# Antibody Fv variants against UniProt Q58766

The target was the protein with UniProt accession Q58766.

Target sequence: MIIMYAIGIGDNKEEVLKAYEKLKEEGIEVELIDNPKLLVDKLLDGEIDGAVRGSLSSSKVILYLRERIGKFYRASILKNPFTNGIFLLSPVGIDDISEDKNERIKDKIRIIEFASNFLKNYNIKAKVAVLSGGRLGDLGRNKVVDETIYEAEEIVEHFKGNVDIIHNGILIEEYLKDGYNIIIAVDGITGNLIFRCLGLICKIPGYGAVILSDKNVNFIDTSRNANWERYYNAIKFLIGGDFG

Starting Fv, numbered sequentially along each chain: VH: QVQLVQSGSELKKPGASVKVSCKASGYTFREYGMNWVRQAPGQGLEWMGWINVRTGEPDYAQGFTGRFVFSLDTSVSTAYLQISSLKAEDTAVYYCARTYNWEYFDYWGQGTLVTVSS VL: DIQLTQSPSFLSASVGDRVTITCRASQGISRYLAWYQQKPGKAPKLLIYKASTLQSGVPSRFSGSGSGTEFTLTISSLQPEDFATYYCQQLTSWPTFGGGTKVEIK

Folding the sequences together gives this model.
Amino acid sequence: MIIMYAIGIGDNKEEVLKAYEKLKEEGIEVELIDNPKLLVDKLLDGEIDGAVRGSLSSSKVILYLRERIGKFYRASILKNPFTNGIFLLSPVGIDDISEDKNERIKDKIRIIEFASNFLKNYNIKAKVAVLSGGRLGDLGRNKVVDETIYEAEEIVEHFKGNVDIIHNGILIEEYLKDGYNIIIAVDGITGNLIFRCLGLICKIPGYGAVILSDKNVNFIDTSRNANWERYYNAIKFLIGGDFG
Amino acid sequence: QVQLVQSGSELKKPGASVKVSCKASGYTFREYGMNWVRQAPGQGLEWMGWINVRTGEPDYAQGFTGRFVFSLDTSVSTAYLQISSLKAEDTAVYYCARTYNWEYFDYWGQGTLVTVSS
Amino acid sequence: DIQLTQSPSFLSASVGDRVTITCRASQGISRYLAWYQQKPGKAPKLLIYKASTLQSGVPSRFSGSGSGTEFTLTISSLQPEDFATYYCQQLTSWPTFGGGTKVEIK
């Protein structure tokens, strides 16, 4: 039985090829696929054991994946700068959750459940922090901020007693210091911006974005314009979940 | 008043099965996770795992991923621990304990002694 | 898994003595540590959570301190009813208990 992985190759071919050659030197079987639909089909039909989007178009790959498996959310995998562990930041797709208040809360509840199950596969206990736009002492100052606080409190109340979950406002740095490993952003825009600051500007090590779904999808989303190390690290994570 | 009331002591032979019950009252059962803790005679406390009462999904500690099964009957607010293929080393007191926000276990059952001898 | 090492394993003290029990974690757990008291034949009883917060109904002679990897349970003036075994517990990861400290009254 041969375990097979794939990397999508579109633009940025040189960096994808560098990752491919490094993996080959280590004896890791990788197929390069230049067709978005074929990458997704081979993964979902079981012809490959895991896939990295690589430098293929995000809109084409993600659209087709959504057609095949329905609604899903994305979580970035980042190294915690205060501990030796990782954390999941979600949502990070700008359109991952609904604009409607009640549906948005349901989306976040699903994200927490799926992210917890993801960590369970690596024998990691979920420790969840729900972000809002302010501190609890800020209630009454701004209607939008108040709404985010109330929504976070409702989500925590939904899980109380069963999941290790808190809301203590906007203080992401304190959550990370305390070892929280699932960080729920206010929305997809907020999550994307946090990722860009931490991962792209501050260069906190990361392993790409995983698919959070009720389907088992061994897929890592990566930037079209990444360096070869990001593609290489994404494959290594799919194989064994070693966070380095 | 929150209470966790466990089933009575059991005397079993090796190879048999046992099912310990933990009936909860005084709170909304599905809102709090349920843990199982083992204490062999003269020994310390050992966390066996827990069950998410809202979803029914268990997580087992290392060493308890085989003969030990957690389950629920939410219609009677009861959690169960089943141990199959009993061995002499399974002789212990088994506690159920409720999780409070993963800060501590706030309520414990009275314990169920399971004795396994030939 | 995070290991908790309690010391001492047992101690003997007189009524009125100040008693100190330590718990060391194999890695940092912030303040997410609980202390339990267990008397023979009884279920454990929560004394302290979040390292230093006293549970309602627990006598004020009990106190906890510490953060990170080193934690202490202190009984400021030992009473006859404090004969028991004491356990620390961490809940930052999957829960683990310390090995216990048996306190005997002289």

All structures and binding effects described here were predicted by computation, not measured in a laboratory.

## Round 1: Heavy-chain Arg30Thr and Asp59Thr

Together, heavy-chain Arg30Thr in CDR-H1 and Asp59Thr in CDR-H2 were predicted to improve binding. Position 30 kept its backbone hydrogen bond to target Asn162. Position 59 still lay against target Lys120, with a hydrogen bond replacing the salt bridge. Elsewhere, light-chain Ser30 and Tyr32 lost contacts with target Asp178. These changes did not readily explain the gain, and neither mutation could be credited alone. Both entered the parent sequence.

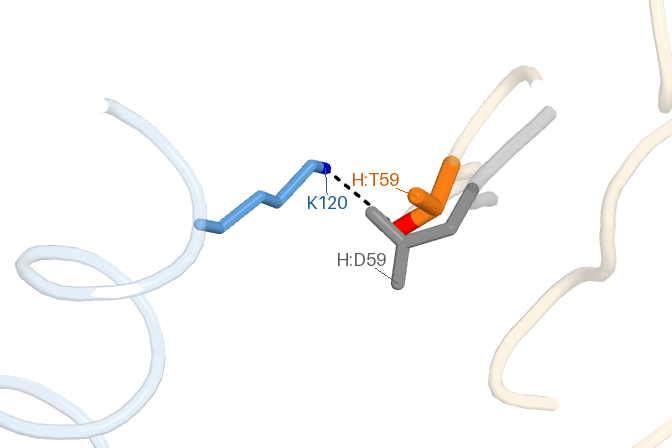
Heavy-chain Asp59Thr beside target Lys120, with the old side chain in gray, the new one in orange and the target in blue. Only one of the repeated predictions is pictured each time, with dashes for its possible hydrogen bonds; only those that persist from model to model count as bonds in the text.

## Round 2: Heavy-chain Asn52Asp and Thr59Asp

Predicted binding was far weaker with heavy-chain Asn52Asp and Thr59Asp, both in CDR-H2. In the parent sequence, Asn52 rested against target Asn162 and Thr59 hydrogen-bonded to target Lys120. The variant could not be placed reliably on the target, so its contacts were unknown. A charge at position 52 may have been costly to bury, but that effect could not be separated from the reversion at 59. Both mutations were dropped.

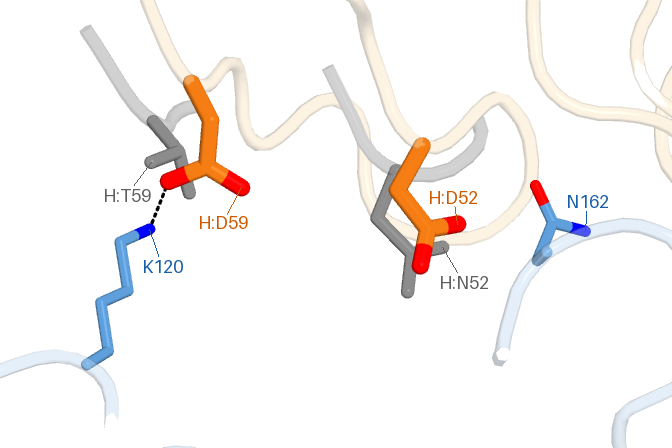
Heavy-chain Asn52Asp and Thr59Asp with target Lys120 and Asn162.

## Round 3: Light-chain Leu91Lys

Light-chain Leu91Lys in CDR-L3 caused a large predicted loss. The leucine's backbone had hydrogen-bonded to target Lys125, whereas the variant had no dependable binding geometry. Lysine could in principle make the same backbone bond, so the likelier problems were a positive charge near the target's lysine or the loss of leucine's support for the loop. Leucine stayed.

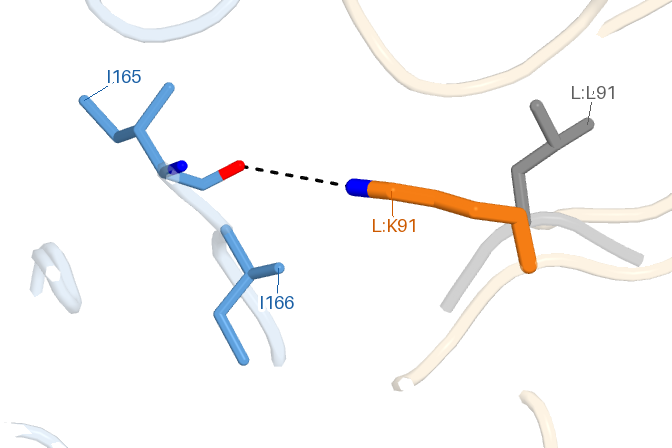
Light-chain Leu91Lys with target Ile165 and Ile166, the parent Fv overlaid on the variant's pose.

## Round 4: Heavy-chain Trp102Ser

Heavy-chain Trp102Ser in CDR-H3 ranked far worse and was discarded. The tryptophan had lain across target Lys125, Val163 and Asp164 while hydrogen-bonding to the backbone of target Asn162. With serine, the arrangement of the complex became uncertain. So small a side chain probably could not replace the indole, which offers both a broad packing surface and a hydrogen-bond donor.

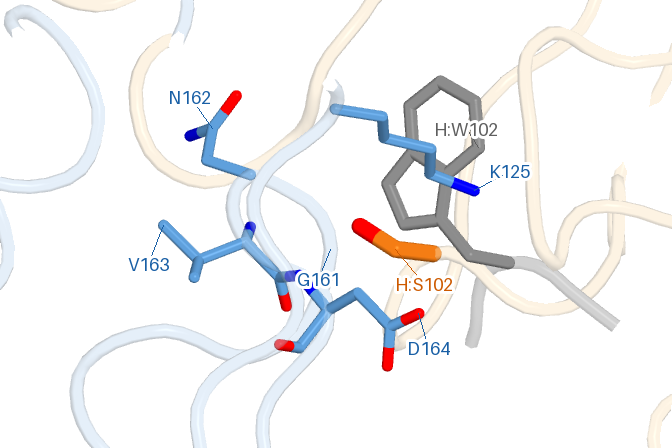
Heavy-chain Trp102Ser with target Lys125 and the stretch from Gly161 to Asp164.

## Round 5: Heavy-chain Tyr32His

In CDR-H1, heavy-chain Tyr32His was predicted to impair binding severely. Tyrosine had sat against target Gly161, whose lack of a side chain lets a ring approach the backbone closely. No trustworthy complex emerged with histidine. Its smaller, more polar ring may have filled the space poorly or supported the loop less well. The parent sequence was unchanged.

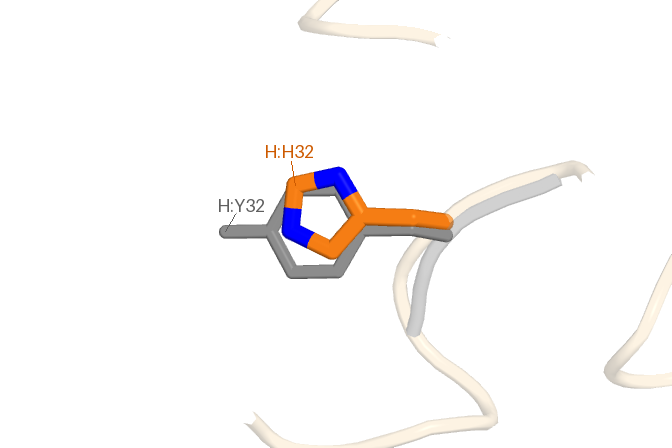
Heavy-chain Tyr32His with the parent Fv overlaid on the variant's pose and no target residue near enough to draw.

## Round 6: Heavy-chain Trp102Arg

A large predicted loss followed heavy-chain Trp102Arg, which was not kept. The model was too uncertain to show anything replacing the tryptophan's contacts with target Lys125 and Asn162 through Asp164. Arginine is long, donates hydrogen bonds and could conceivably pair with target Asp164, yet it ranked far worse, as serine had. Taken together, the substitutions suggested a need for a rigid aromatic surface here.

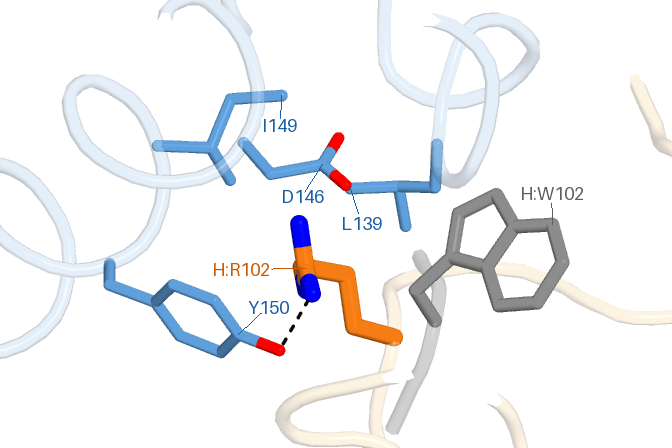
Heavy-chain Trp102Arg with target Leu139, Asp146, Ile149 and Tyr150, the parent Fv overlaid on the variant's pose.

## Round 7: Light-chain Ser93Ala

Predicted binding was stronger with light-chain Ser93Ala in CDR-L3. Serine and alanine each only grazed target Lys125, so the contacts did not explain the result. Removing the hydroxyl may have subtly altered the loop's conformation or solvation. Alanine joined the parent sequence.

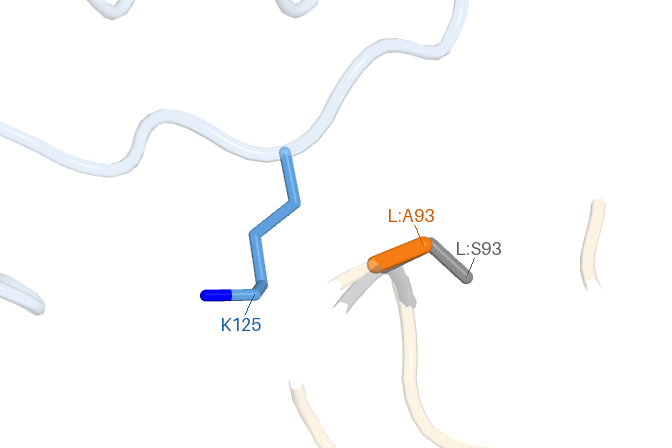
Light-chain Ser93Ala near target Lys125.

## Round 8: Light-chain Trp94Asp

Light-chain Trp94Asp, at the next CDR-L3 position, ranked far worse. In the parent sequence, this tryptophan hydrogen-bonded to target Asn123 and covered Asn123, Ile124 and Lys125. The aspartate variant had no well-defined placement. Its charge might have complemented the target's lysine, but that apparently could not make up for losing a large ring suited to nonpolar packing. Tryptophan was retained.

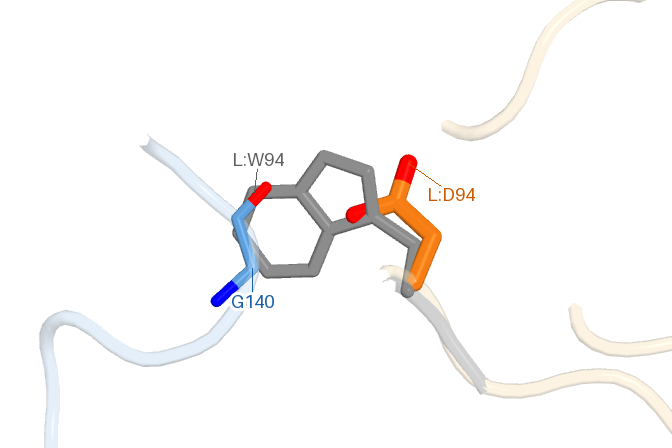
Light-chain Trp94Asp with target Gly140, the parent Fv overlaid on the variant's pose.

## Round 9: Heavy-chain Tyr32His

Heavy-chain Tyr32His, now in a parent sequence carrying light-chain Ala93, again made predicted binding far weaker. Here the tyrosine made only glancing contact with target Lys160 and Asn162, yet histidine still left the binding geometry unresolved. Such light contact did not account for the loss, which suggested that tyrosine helped shape the antibody's own loops. The mutation was set aside.

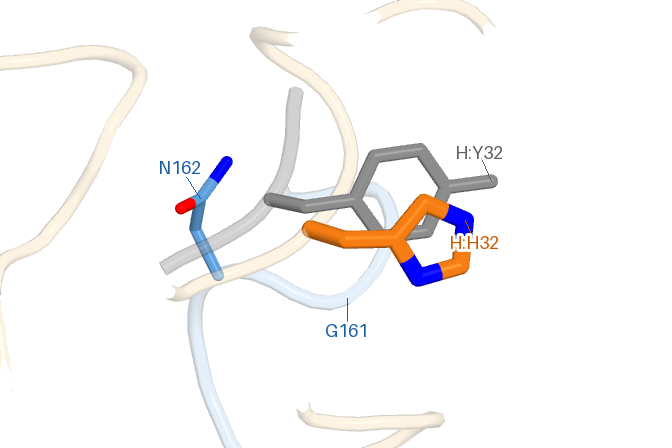
Heavy-chain Tyr32His with target Gly161 and Asn162.

## Round 10: Light-chain Thr92Tyr

Light-chain Thr92Tyr in CDR-L3 brought a predicted gain. Threonine had merely brushed target Lys125 and Lys127, while tyrosine settled against target Gly179. The longer aromatic side chain probably reached a surface that threonine could not, with the glycine leaving room for its ring. Tyrosine was carried forward.

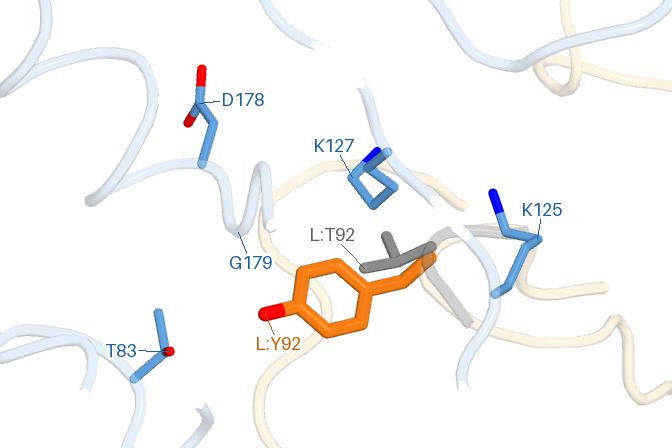
Light-chain Thr92Tyr among target Thr83, Lys125, Lys127, Asp178 and Gly179.

## Round 11: Heavy-chain Val53Thr

Heavy-chain Val53Thr in CDR-H2 was predicted to improve binding and became part of the parent sequence. The backbone hydrogen bond to target Asn162 persisted, and the new hydroxyl also bonded to that residue. Threonine is close to valine in shape, so it likely supplied a polar partner with little steric disturbance. This appeared to outweigh the loss of the bond from the heavy-chain Glu31 backbone to the same asparagine.

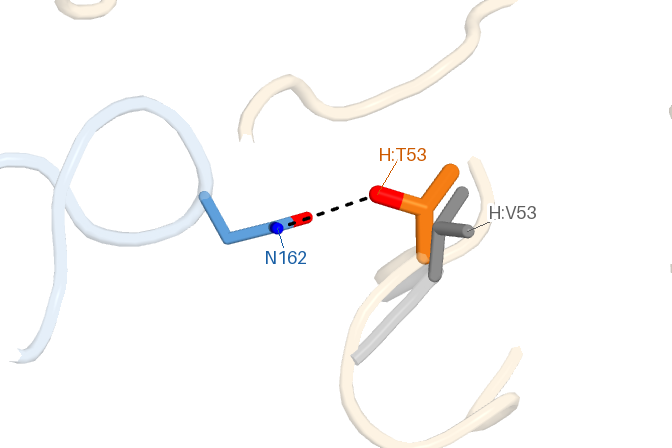
Heavy-chain Val53Thr beside target Asn162.

## Round 12: Heavy-chain Thr99His

With heavy-chain Thr99His in CDR-H3, the design ranked better. Threonine had scarcely reached target Gly161, whereas histidine hydrogen-bonded to the backbone of target Asn162. Heavy-chain Asn101 also gained bonds to the target Gly161 backbone through its own backbone and side chain, although heavy-chain Gly33 lost its bond to target Asn162. Histidine's longer reach may have helped seat CDR-H3 along this target loop. The mutation was kept.

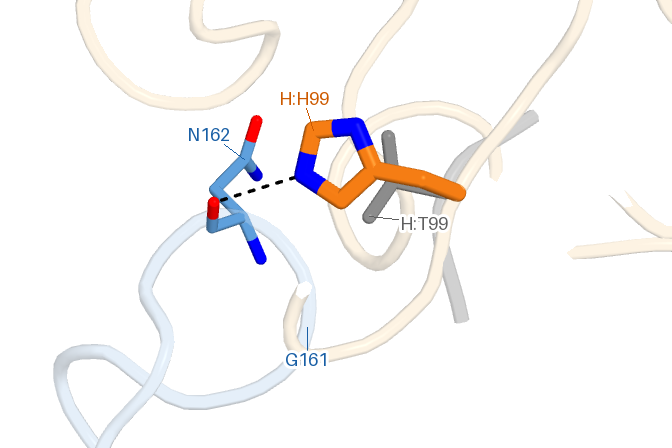
Heavy-chain Thr99His with target Gly161 and Asn162.

## Round 13: Heavy-chain Glu31Val

Heavy-chain Glu31Val in CDR-H1 left predicted binding essentially unchanged. Glutamate had only skimmed target Lys160 through Asn162, while valine hydrogen-bonded through its backbone to target Asn162. Heavy-chain Gly33 regained its bond to that asparagine. Heavy-chain Arg54 gained a salt bridge with target Glu113 and switched from the backbone to the side chain of target His158.

Against this, heavy-chain Trp102 lost its packing against target Val163, and light-chain Ser30 lost its bond to target Asp178, which had re-formed since round 1. The changes seemed to cancel, and glutamate remained in the parent sequence.

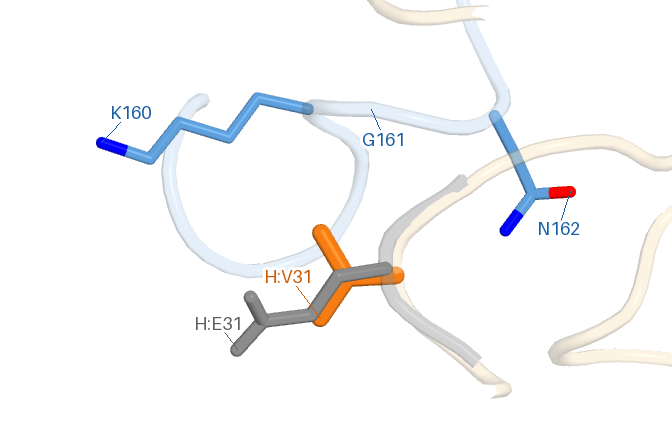
Heavy-chain Glu31Val with target Lys160, Gly161 and Asn162.

## Round 14: Heavy-chain Thr59Glu

Heavy-chain Thr59Glu in CDR-H2 gave a slight predicted loss and was not adopted. Glutamate stayed against target Lys120 and replaced threonine's hydrogen bond with a salt bridge. Heavy-chain Gly33 and His99 gained bonds to target Asn162 and Gly161, respectively. However, contacts disappeared between heavy-chain Pro58 and target Lys120, heavy-chain Trp102 and target Val163, and light-chain Ser30 and target Asp178. In line with the aspartate variants, pairing charges here seemed to offer no net advantage over a neutral hydrogen bond.

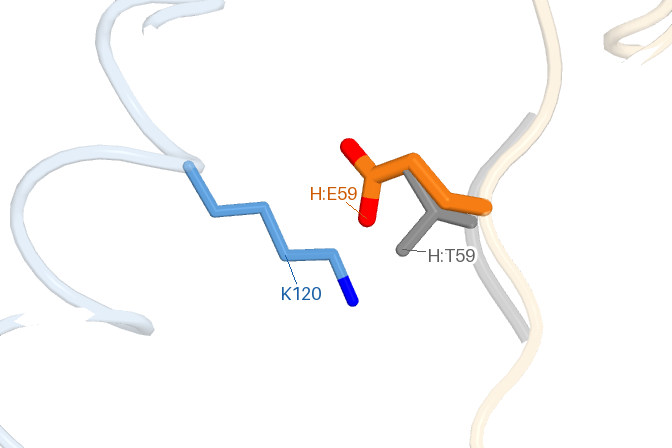
Heavy-chain Thr59Glu beside target Lys120.

## The top-ranked design

The variant from round 12 ranked best overall, with far stronger predicted binding than the starting Fv and a confidently modelled interface. It carried heavy-chain Arg30Thr, Val53Thr, Asp59Thr and Thr99His, plus light-chain Thr92Tyr and Ser93Ala.

Final sequence: VH: QVQLVQSGSELKKPGASVKVSCKASGYTFTEYGMNWVRQAPGQGLEWMGWINTRTGEPTYAQGFTGRFVFSLDTSVSTAYLQISSLKAEDTAVYYCARHYNWEYFDYWGQGTLVTVSS VL: DIQLTQSPSFLSASVGDRVTITCRASQGISRYLAWYQQKPGKAPKLLIYKASTLQSGVPSRFSGSGSGTEFTLTISSLQPEDFATYYCQQLYAWPTFGGGTKVEIK

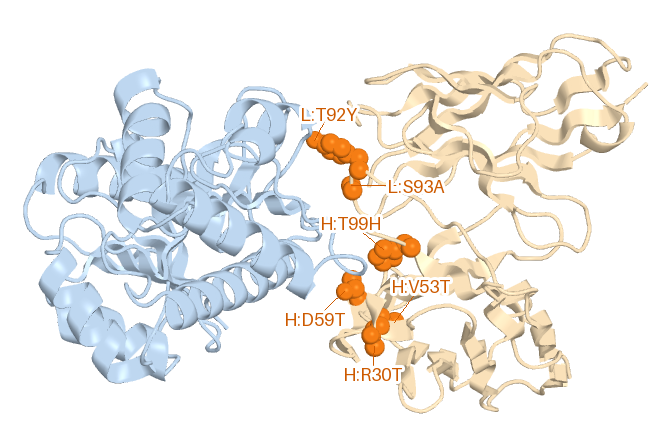
The whole final complex, with the target in pale blue, the Fv in pale orange and side chains that differ from the start as orange spheres.

## What the predictions favored

The modelled interface centered on the target loop from Gly161 to Ile165. Around target Asn162, the predictions favored hydrogen-bonding side chains, namely threonine at heavy-chain 53 and histidine at 99, with heavy-chain Asn52 and Asn101 also engaging the loop. At target Lys120, they preferred neutral threonine at heavy-chain 59, though only slightly over glutamate.

Aromatic packing appeared to carry much of the rest. The predictions favored tryptophan at heavy-chain 102 and light-chain 94, both against target Lys125, and tyrosine at light-chain 92 against target Gly179. They also preferred heavy-chain Tyr32 and light-chain Leu91 and Ala93, possibly for their effects on loop shape.

The changes to avoid were replacing either tryptophan with the small or charged residues tried, lysine at light-chain 91, histidine at heavy-chain 32, and paired aspartates at heavy-chain 52 and 59. Although this target surface is rich in lysine, predicted binding benefited more from aromatic contact and well-placed hydrogen bonds than from added negative charge.